# Mutating a minibinder against a Weissella soli glutamate ligase domain

The target was a glutamate ligase domain-containing protein from Weissella soli, of which the sequence shown may be one domain. Its site combined a helical surface with neighbouring strands and a loop, and the binder was a 66-residue minibinder. All structures were computed, and every change in binding was a prediction rather than a measurement.

Target sequence: LAVGLAQAALTENRTEWLPGNFGGRILSDVYNSNPTAAKEVLTFFAAAPTRGRRIAVLGDMLELGEAGPALHAALAEVLNPTTIQKVYLVGSIIESLEQALKDSYPAGAVSRFDKDAKAALTTVLENELTADDIILFKGSHGIHLEDIVTKLRQ

Starting binder: MSEEEKIRELLRRRFGNLSEEEFEEFFEFALRYYEIKKANGEDVDIEKMLDFEKAYRFFRLFRKSQ

Computed backbone of the complex, before any changes:
């Protein structure tokens, strides 16, 4: 039990809910990312209470080798437009997930940005987010999604 | 008894120290989490408390940020 609590605390210390300057809440999980962790946090996020939308911002999971594209696409298994209504993707490897979501998400609900276009994504989010929304950020440390979180948090 | 009723009974025994308000909020979260895992094709065993212990820790983070 003590070992299980220590592992949960490590994950929870890197995963945190933050107040957003838009009035809603940010779930920030930007320091480690792998397929298992991403699926787990997405599943919990889909269950989180909200008065509005659940929005996910997902960055590339790095260092997955040749299996990377398929492992990104497999995240579609835990993404459903009825529970996570908008998905923003950051990076190139994660294009495989964009393709996997085409048939299940309505047009305009999934958008992909290059990793160097995070400022443009920040502007989109600043114009879109409301006080009723919650938003998740998940990706490898090397994608630097924390740059966006810093701009949106209180 | 339904799966929902089984889950509620299990959570009452394990998390019976929560206020009624907090328990109902956690139960709603836990039930949604369970249904999402089932919809994703995962075989969630109601009798395995580890999934619900993880759900509770996530739920506590959410409430703490209030």
């Amino acid at each position: 039990l003590a070992v299980g609590l220590a592992q949960a605390a490590l994950t929870e210390n890197r995963t945190e809910w933050l107040p957003g300057n838009f009035g809603g809440r940010i779930l920030s999980d930007v320091y480690n990312s792998n397929p298992t962790a991403a699926k787990e946090v997405l599943t919990f996020f889909a269950a989180a209470p909200t008065r509005g939308r659940r929005i996910a911002v997902l960055g590339d999971m790095l260092e997955l080798g040749e299996a990377g594209p398929a492992l990104h696409a497999a995240l579609a298994e835990v993404l459903n437009p009825t529970t996570i209504q908008k998905v923003y993707l950051v990076g190139s490897i994660i294009e495989s997930l964009e393709q996997a979501l085409k048939d299940s998400y309505p047009a305009g609900a999934v958008s992909r940005f290059d990793k160097d276009a995070k400022a443009a994504l920040t502007t989109v989010l600043e114009n879109e987010l409301t006080a009723d929304d919650i938003i998740l950020f998940k990706g490898s440390h090397g994608i630097h999604l924390e740059d966006i979180v810093t701009k949106l948090r209180q | 008894m339904s799966e929902e009723e089984k889950i509620r009974e299990l959570l009452r025994r394990r998390f019976g120290n929560l206020s009624e308000e907090e328990f109902e909020e956690f139960f709603e979260f836990a039930l949604r989490y369970y249904e999402i895992k089932k919809a994703n094709g995962e075989d969630v065993d109601i009798e395995k408390m580890l999934d619900f212990e993880k759900a509770y820790r996530f739920f506590r983070l959410f409430r703490k940020s209030q």

At the start, Phe29, Arg32, Tyr33 and Ile36 on the binder's second helix covered the target's Thr43 to Ala48 stretch. On the binder's third helix, Phe58 and Phe62 reached the target strands around Trp17, Arg25 and Leu27. All mutations below were in the binder, and each mutant was made from, and compared with, the running best.

## Mutant 1: Phe62Val

Phe62Val came out behind the starting design in the prediction. Phe62 had lain against the target's Trp17, Arg25 and Pro49, with a backbone hydrogen bond to Arg25. Valine kept only Trp17, probably being too short to span the patch.

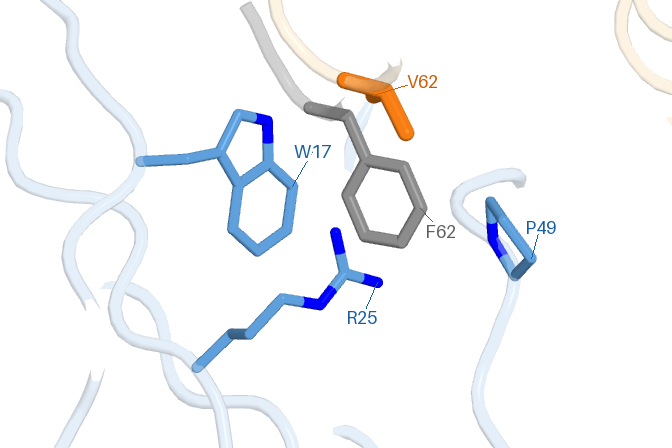
Phe62Val beside target Trp17, Arg25 and Pro49, with the old side chain gray, the new one orange and target residues blue. Here and below, any dashes link polar atoms that lie close in one sampled model; the text follows the consensus of the predictions, so the two can differ.

## Mutant 2: Arg32Asn/Arg57Asn

This pair left predicted binding about level and was not kept. On the second helix, Asn32 retained the packing against target Ala47 while removing a positive charge near target Arg54. On the third, Asn57 gave up arginine's faint contact with target Ala8 and Glu12. Relieving the likely repulsion brought no net gain in this combination.

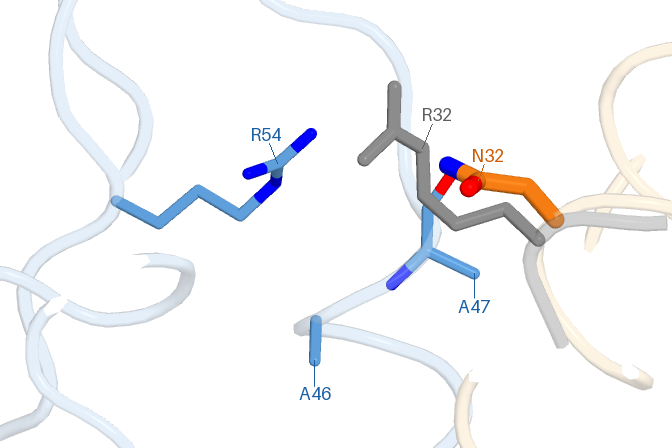
Arg32Asn with target Ala46, Ala47 and Arg54.

## Mutant 3: Phe62Trp

Phe62Trp came out ahead in the prediction and became the running best. Tryptophan met the same target residues, Trp17, Arg25 and Pro49, and kept the backbone hydrogen bond to Arg25. The contacts alone did not explain the gain, though the broader indole ring may have covered these partners more fully.

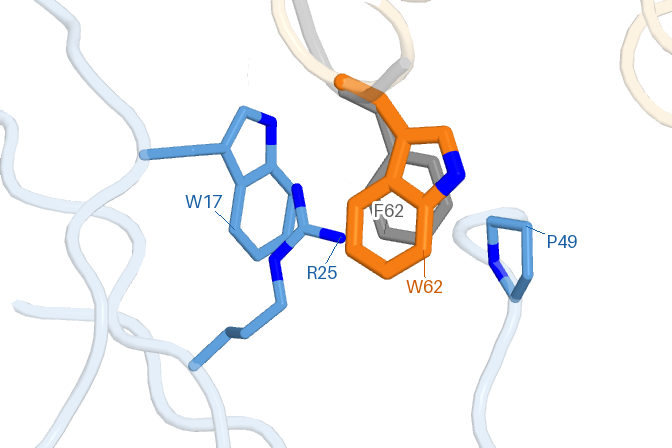
Phe62Trp with target Trp17, Arg25 and Pro49.

## Mutant 4: Phe29Tyr/Trp62Asp

The prediction put Phe29Tyr/Trp62Asp far behind. Phe29 had packed against target Phe44, Ala47 and Ala48; tyrosine hydrogen-bonded to the Phe44 backbone but packed only on Ala47. Asp62 still touched target Trp17 and formed a salt bridge with Arg25, but lost Pro49 and the backbone hydrogen bond. The new polar contacts apparently could not repay the lost packing, though neither mutation's share was isolated.

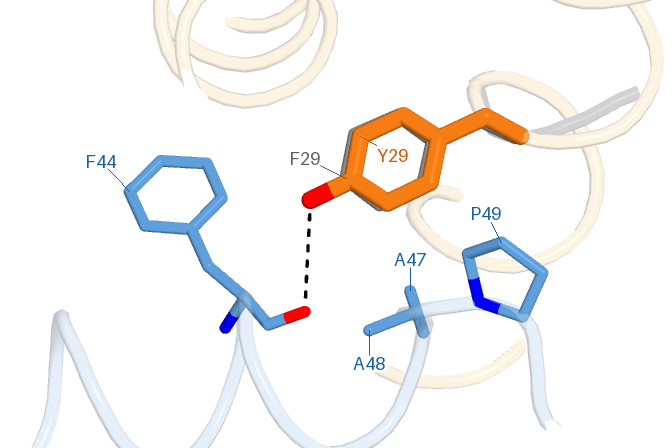
Phe29Tyr with target Phe44, Ala47, Ala48 and Pro49.

## Mutant 5: Phe29Tyr/Leu61Phe

Phe29Tyr/Leu61Phe came out behind in the prediction. Tyr29 again traded packing on target Phe44 for a hydrogen bond to its backbone, this time keeping both Ala47 and Ala48. On the third helix, Leu61 had only grazed target Thr15 and Trp17, whereas phenylalanine rested on Ala6. A hydroxyl may have suited the nonpolar patch poorly, but the ring at 61 could also have contributed.

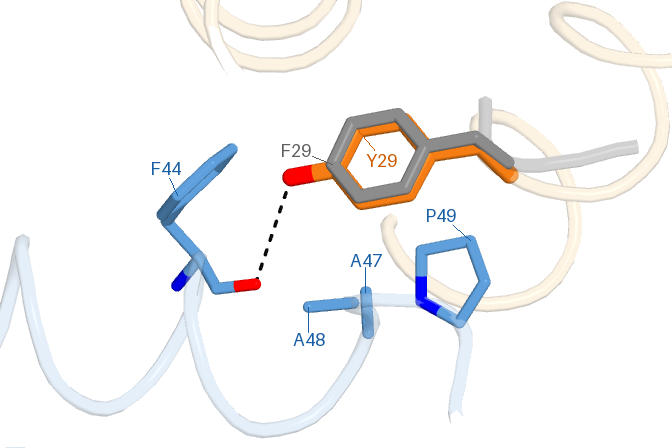
Phe29Tyr against target Phe44, Ala47, Ala48 and Pro49.

## Mutant 6: Phe29Asn/Leu61Ile

With Phe29Asn/Leu61Ile, the binder fell far behind in the prediction. Small, polar Asn29 merely brushed target Ala47, and Ile61 hardly reached Thr15. Binder Lys37 gained contact with target Thr43, but binder Phe58 came away from Trp17 and Leu27. This suggested that the pair had disturbed the seating of both helices.

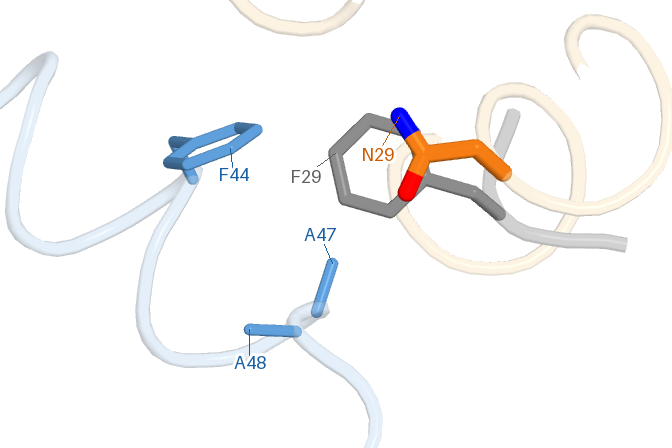
Phe29Asn with target Phe44, Ala47 and Ala48.

## Mutant 7: Phe58Leu

Phe58Leu on its own came out far behind in the prediction. Phe58 had bridged the target's strand residues Trp17 and Leu27 and its helical Phe44, while leucine reached only Phe44. Binder Tyr33 picked up target Ala47, and binder Phe29 lost Ala48. Hydrophobicity alone seemed insufficient without the ring's length and flat face.

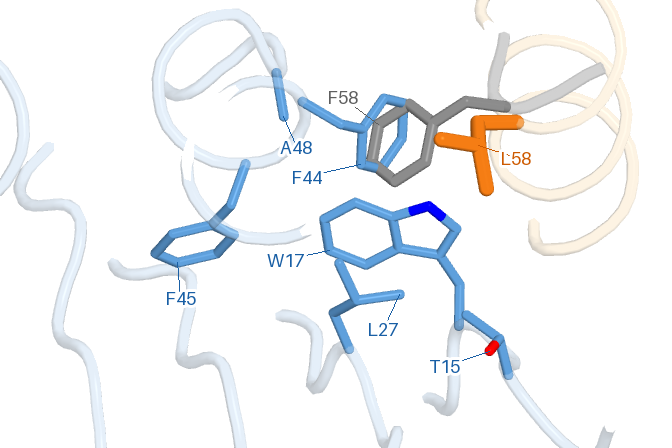
Phe58Leu among target Trp17, Leu27, Phe44 and nearby residues.

## Mutant 8: Trp62Ala

The prediction placed Trp62Ala far behind the running best. Alanine kept a contact with target Trp17 and the backbone hydrogen bond to Arg25, but no longer packed on Arg25 or Pro49. Since the hydrogen bond survived, the loss pointed to the ring's buried surface.

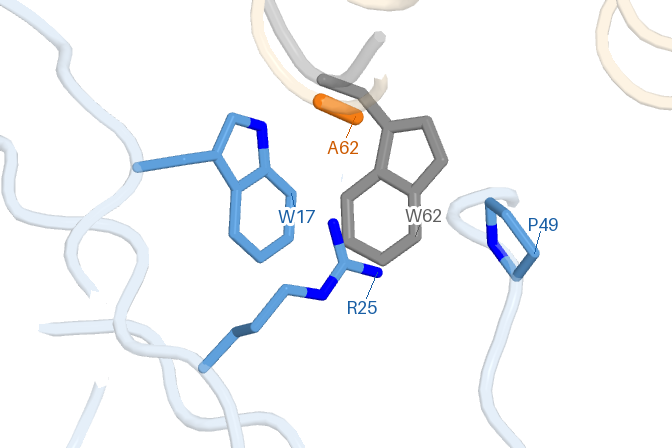
Trp62Ala with target Trp17, Arg25 and Pro49.

## Mutant 9: Arg32Trp/Lys37Tyr

Arg32Trp/Lys37Tyr finished far behind in the prediction, and the binder could not be placed reliably on the target. In the running best, Arg32 packed on target Ala47 and hydrogen-bonded to its backbone, while Lys37 skimmed Thr43. Two bulky rings on the second helix may have hindered docking, but there were no trustworthy new contacts to confirm this.

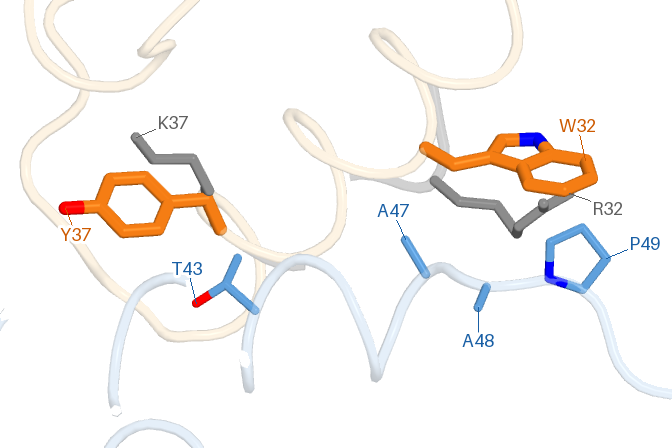
Arg32Trp/Lys37Tyr with target Thr43, Ala47, Ala48 and Pro49.

## Mutant 10: Phe58Val/Leu61Ala

This mutant also came out far behind in the prediction. Like leucine before it, Val58 held on to target Phe44 and lost Trp17 and Leu27. Ala61 remained marginal, just brushing Trp17. The resemblance to Phe58Leu made the missing ring the likelier cause.

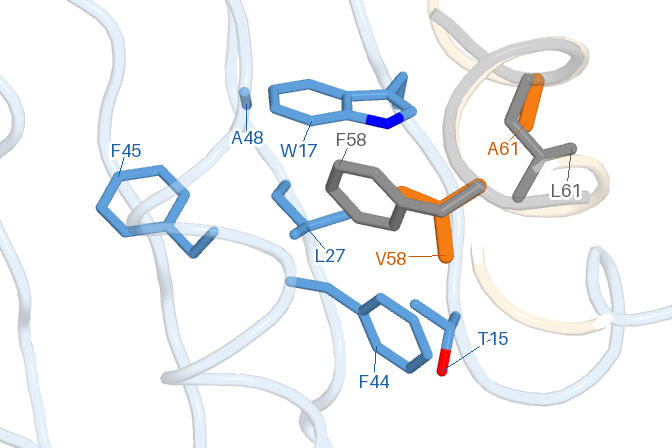
Phe58Val/Leu61Ala with target Thr15, Trp17, Leu27, Phe44 and nearby residues.

## Mutant 11: Asn40Arg

Asn40Arg came out about even in the prediction and was not carried forward. Asn40, on the binder's second helix, had touched target Val78. Arginine packed on and hydrogen-bonded to both Thr43 and Val78, the latter through its backbone, and binder Lys37 also met Thr43. Ordering a flexible side chain and stripping its water may have cancelled the benefit.

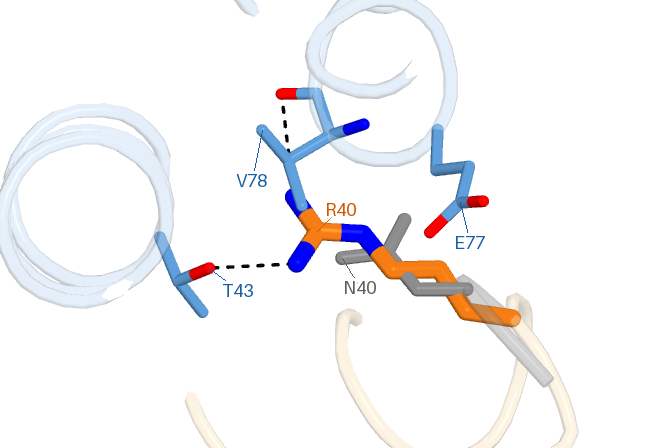
Asn40Arg with target Thr43, Glu77 and Val78.

## Mutant 12: Lys54Ala/Leu61Gly

Lys54Ala/Leu61Gly moved ahead in the prediction and became the running best, joining Trp62. Binder Lys54, on the third helix, had formed a salt bridge with target Glu40 and packed on Phe44. Alanine dropped the bridge and only grazed Phe44, while Gly61 stayed at the fringe of Trp17. Binder Phe58 gained target Ala48, so the smaller residues perhaps let the helix settle better. Neither mutation was tested alone.

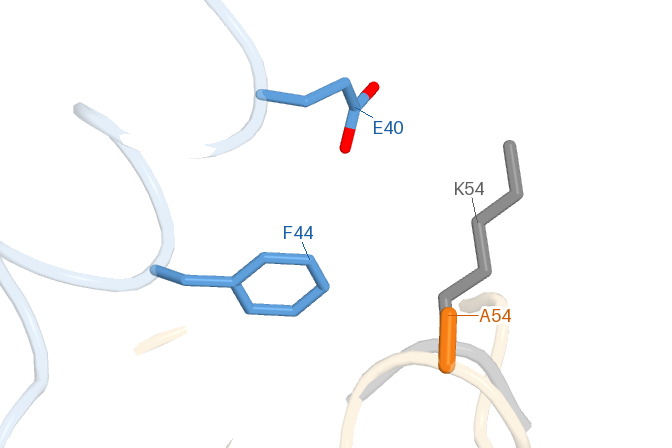
Lys54Ala with target Glu40 and Phe44.

## Mutant 13: Asn40Arg

Repeated on the new running best, Asn40Arg again made no real difference to the prediction and was left out. Arginine kept asparagine's contact with target Val78 and added packing and a hydrogen bond at Thr43. Extra contacts at this edge seemed to count for little.

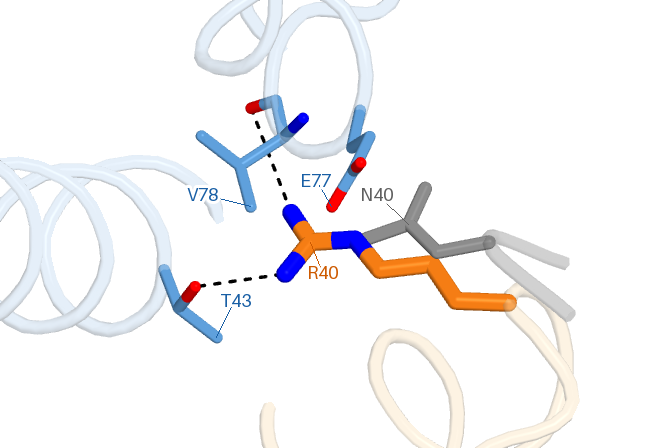
Asn40Arg beside target Thr43, Glu77 and Val78.

## Mutant 14: Phe58Tyr/Gln66Tyr

In the prediction, Phe58Tyr/Gln66Tyr came out behind. Tyr58 kept target Phe44, reached Thr15 and Val41, and made a backbone hydrogen bond to Trp17, but stopped packing on Trp17, Leu27 and Ala48. At the binder's C-terminus, Tyr66 lay on target Arg25, which glutamine had scarcely met. The hydroxyl at 58 may have displaced the ring from its nonpolar seat, although the two effects were not separated.

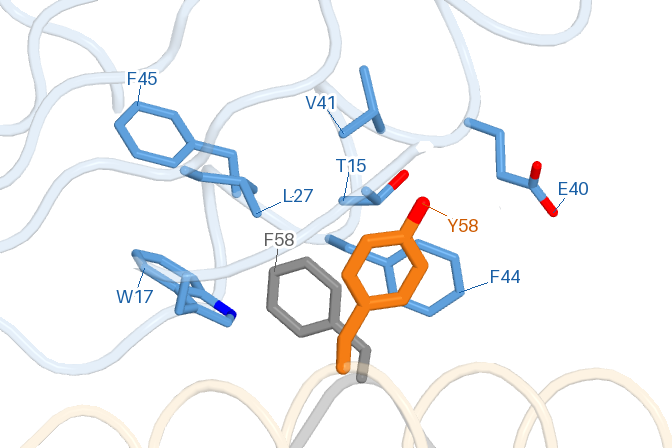
Phe58Tyr among target Thr15, Trp17, Leu27, Val41, Phe44 and nearby residues.

## Mutant 15: Ala55Arg

Ala55Arg dropped far behind in the prediction. On the third helix, arginine packed against target Phe44, which alanine had touched only lightly. Binder Tyr33 gained target Ala47 and binder Ser65 gained Leu18, while binder Phe58 added a backbone hydrogen bond to Trp17 but lost Ala48. These mostly added contacts did not explain the result; crowding a large charged group against Phe44 was one possibility.

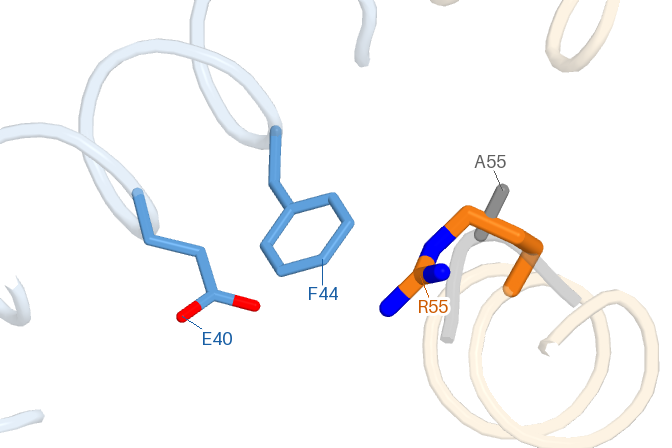
Ala55Arg with target Glu40 and Phe44.

## Mutant 16: Ile7Leu/Ser65Ala

Ile7Leu/Ser65Ala came out ahead in the prediction and was kept. Position 7, in the binder's first helix, had no lasting target contact with either side chain. In the binder's tail, Ser65 had packed on target Trp17 and hydrogen-bonded to Arg25. Alanine nestled against Trp17, Leu18, Pro19 and Arg25, with a backbone hydrogen bond to Arg25.

Elsewhere, binder Tyr33 and the Met49 backbone gained hydrogen bonds to target Gln7, and binder Leu50 met Phe44. Binder Asn40 lost target Val78, and binder Phe58 lost Ala48. A methyl group plausibly suited the largely nonpolar patch at 65, but an indirect effect of Leu7 could not be excluded.

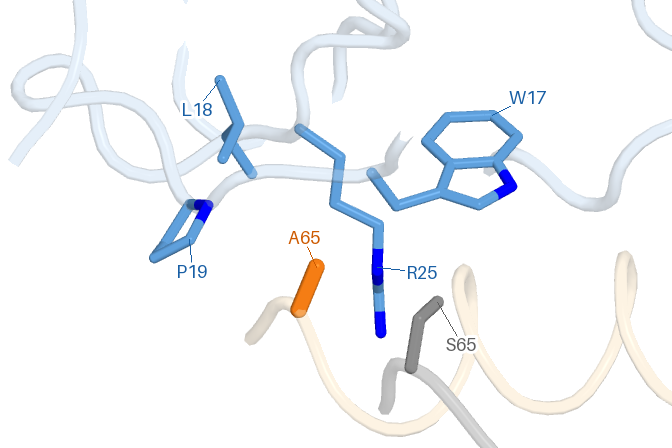
Ser65Ala with target Trp17, Leu18, Pro19 and Arg25.

## The final design and what the target favored

The best design was mutant 16, carrying Ile7Leu/Lys54Ala/Leu61Gly/Phe62Trp/Ser65Ala. It came out far ahead of the start in the prediction, with a confidently modelled interface.

Final binder: MSEEEKLRELLRRRFGNLSEEEFEEFFEFALRYYEIKKANGEDVDIEKMLDFEAAYRFFRGWRKAQ

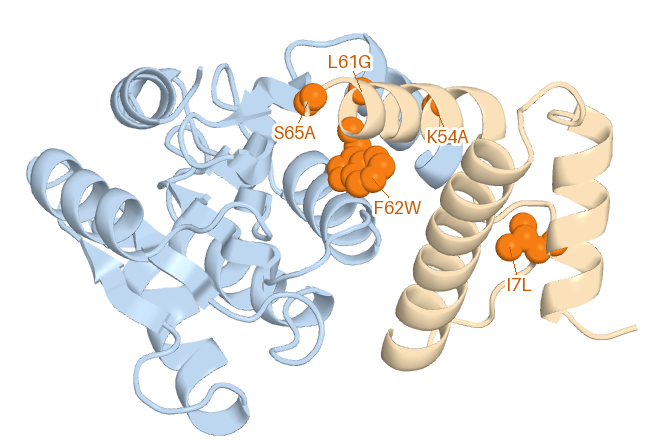
The whole final complex, with the target pale blue, the binder pale orange and side chains that differ from the start as orange spheres.

The predictions favored an interface carried by aromatic rings. The clearest preferences were phenylalanine at binder position 58, bridging target Trp17, Leu27 and Phe44, and tryptophan at 62, covering Trp17, Arg25 and Pro49. Phe29 against target Phe44, Ala47 and Ala48 also appeared important, though it was only changed in pairs. Binder Tyr33 and Ile36 stayed on the target helix but were never varied.

Around these rings the predictions favored small residues: alanine at 55 and, as parts of paired mutations, alanine at 54 and 65 and glycine at 61. They argued against shrinking 58 or 62 and against arginine at 55. Less certainly, they disfavored polar groups at 29 or 58 and bulky rings at 32 and 37 together. The salt bridge to target Glu40 appeared dispensable, and extra hydrogen bonds from binder position 40 brought no predicted gain.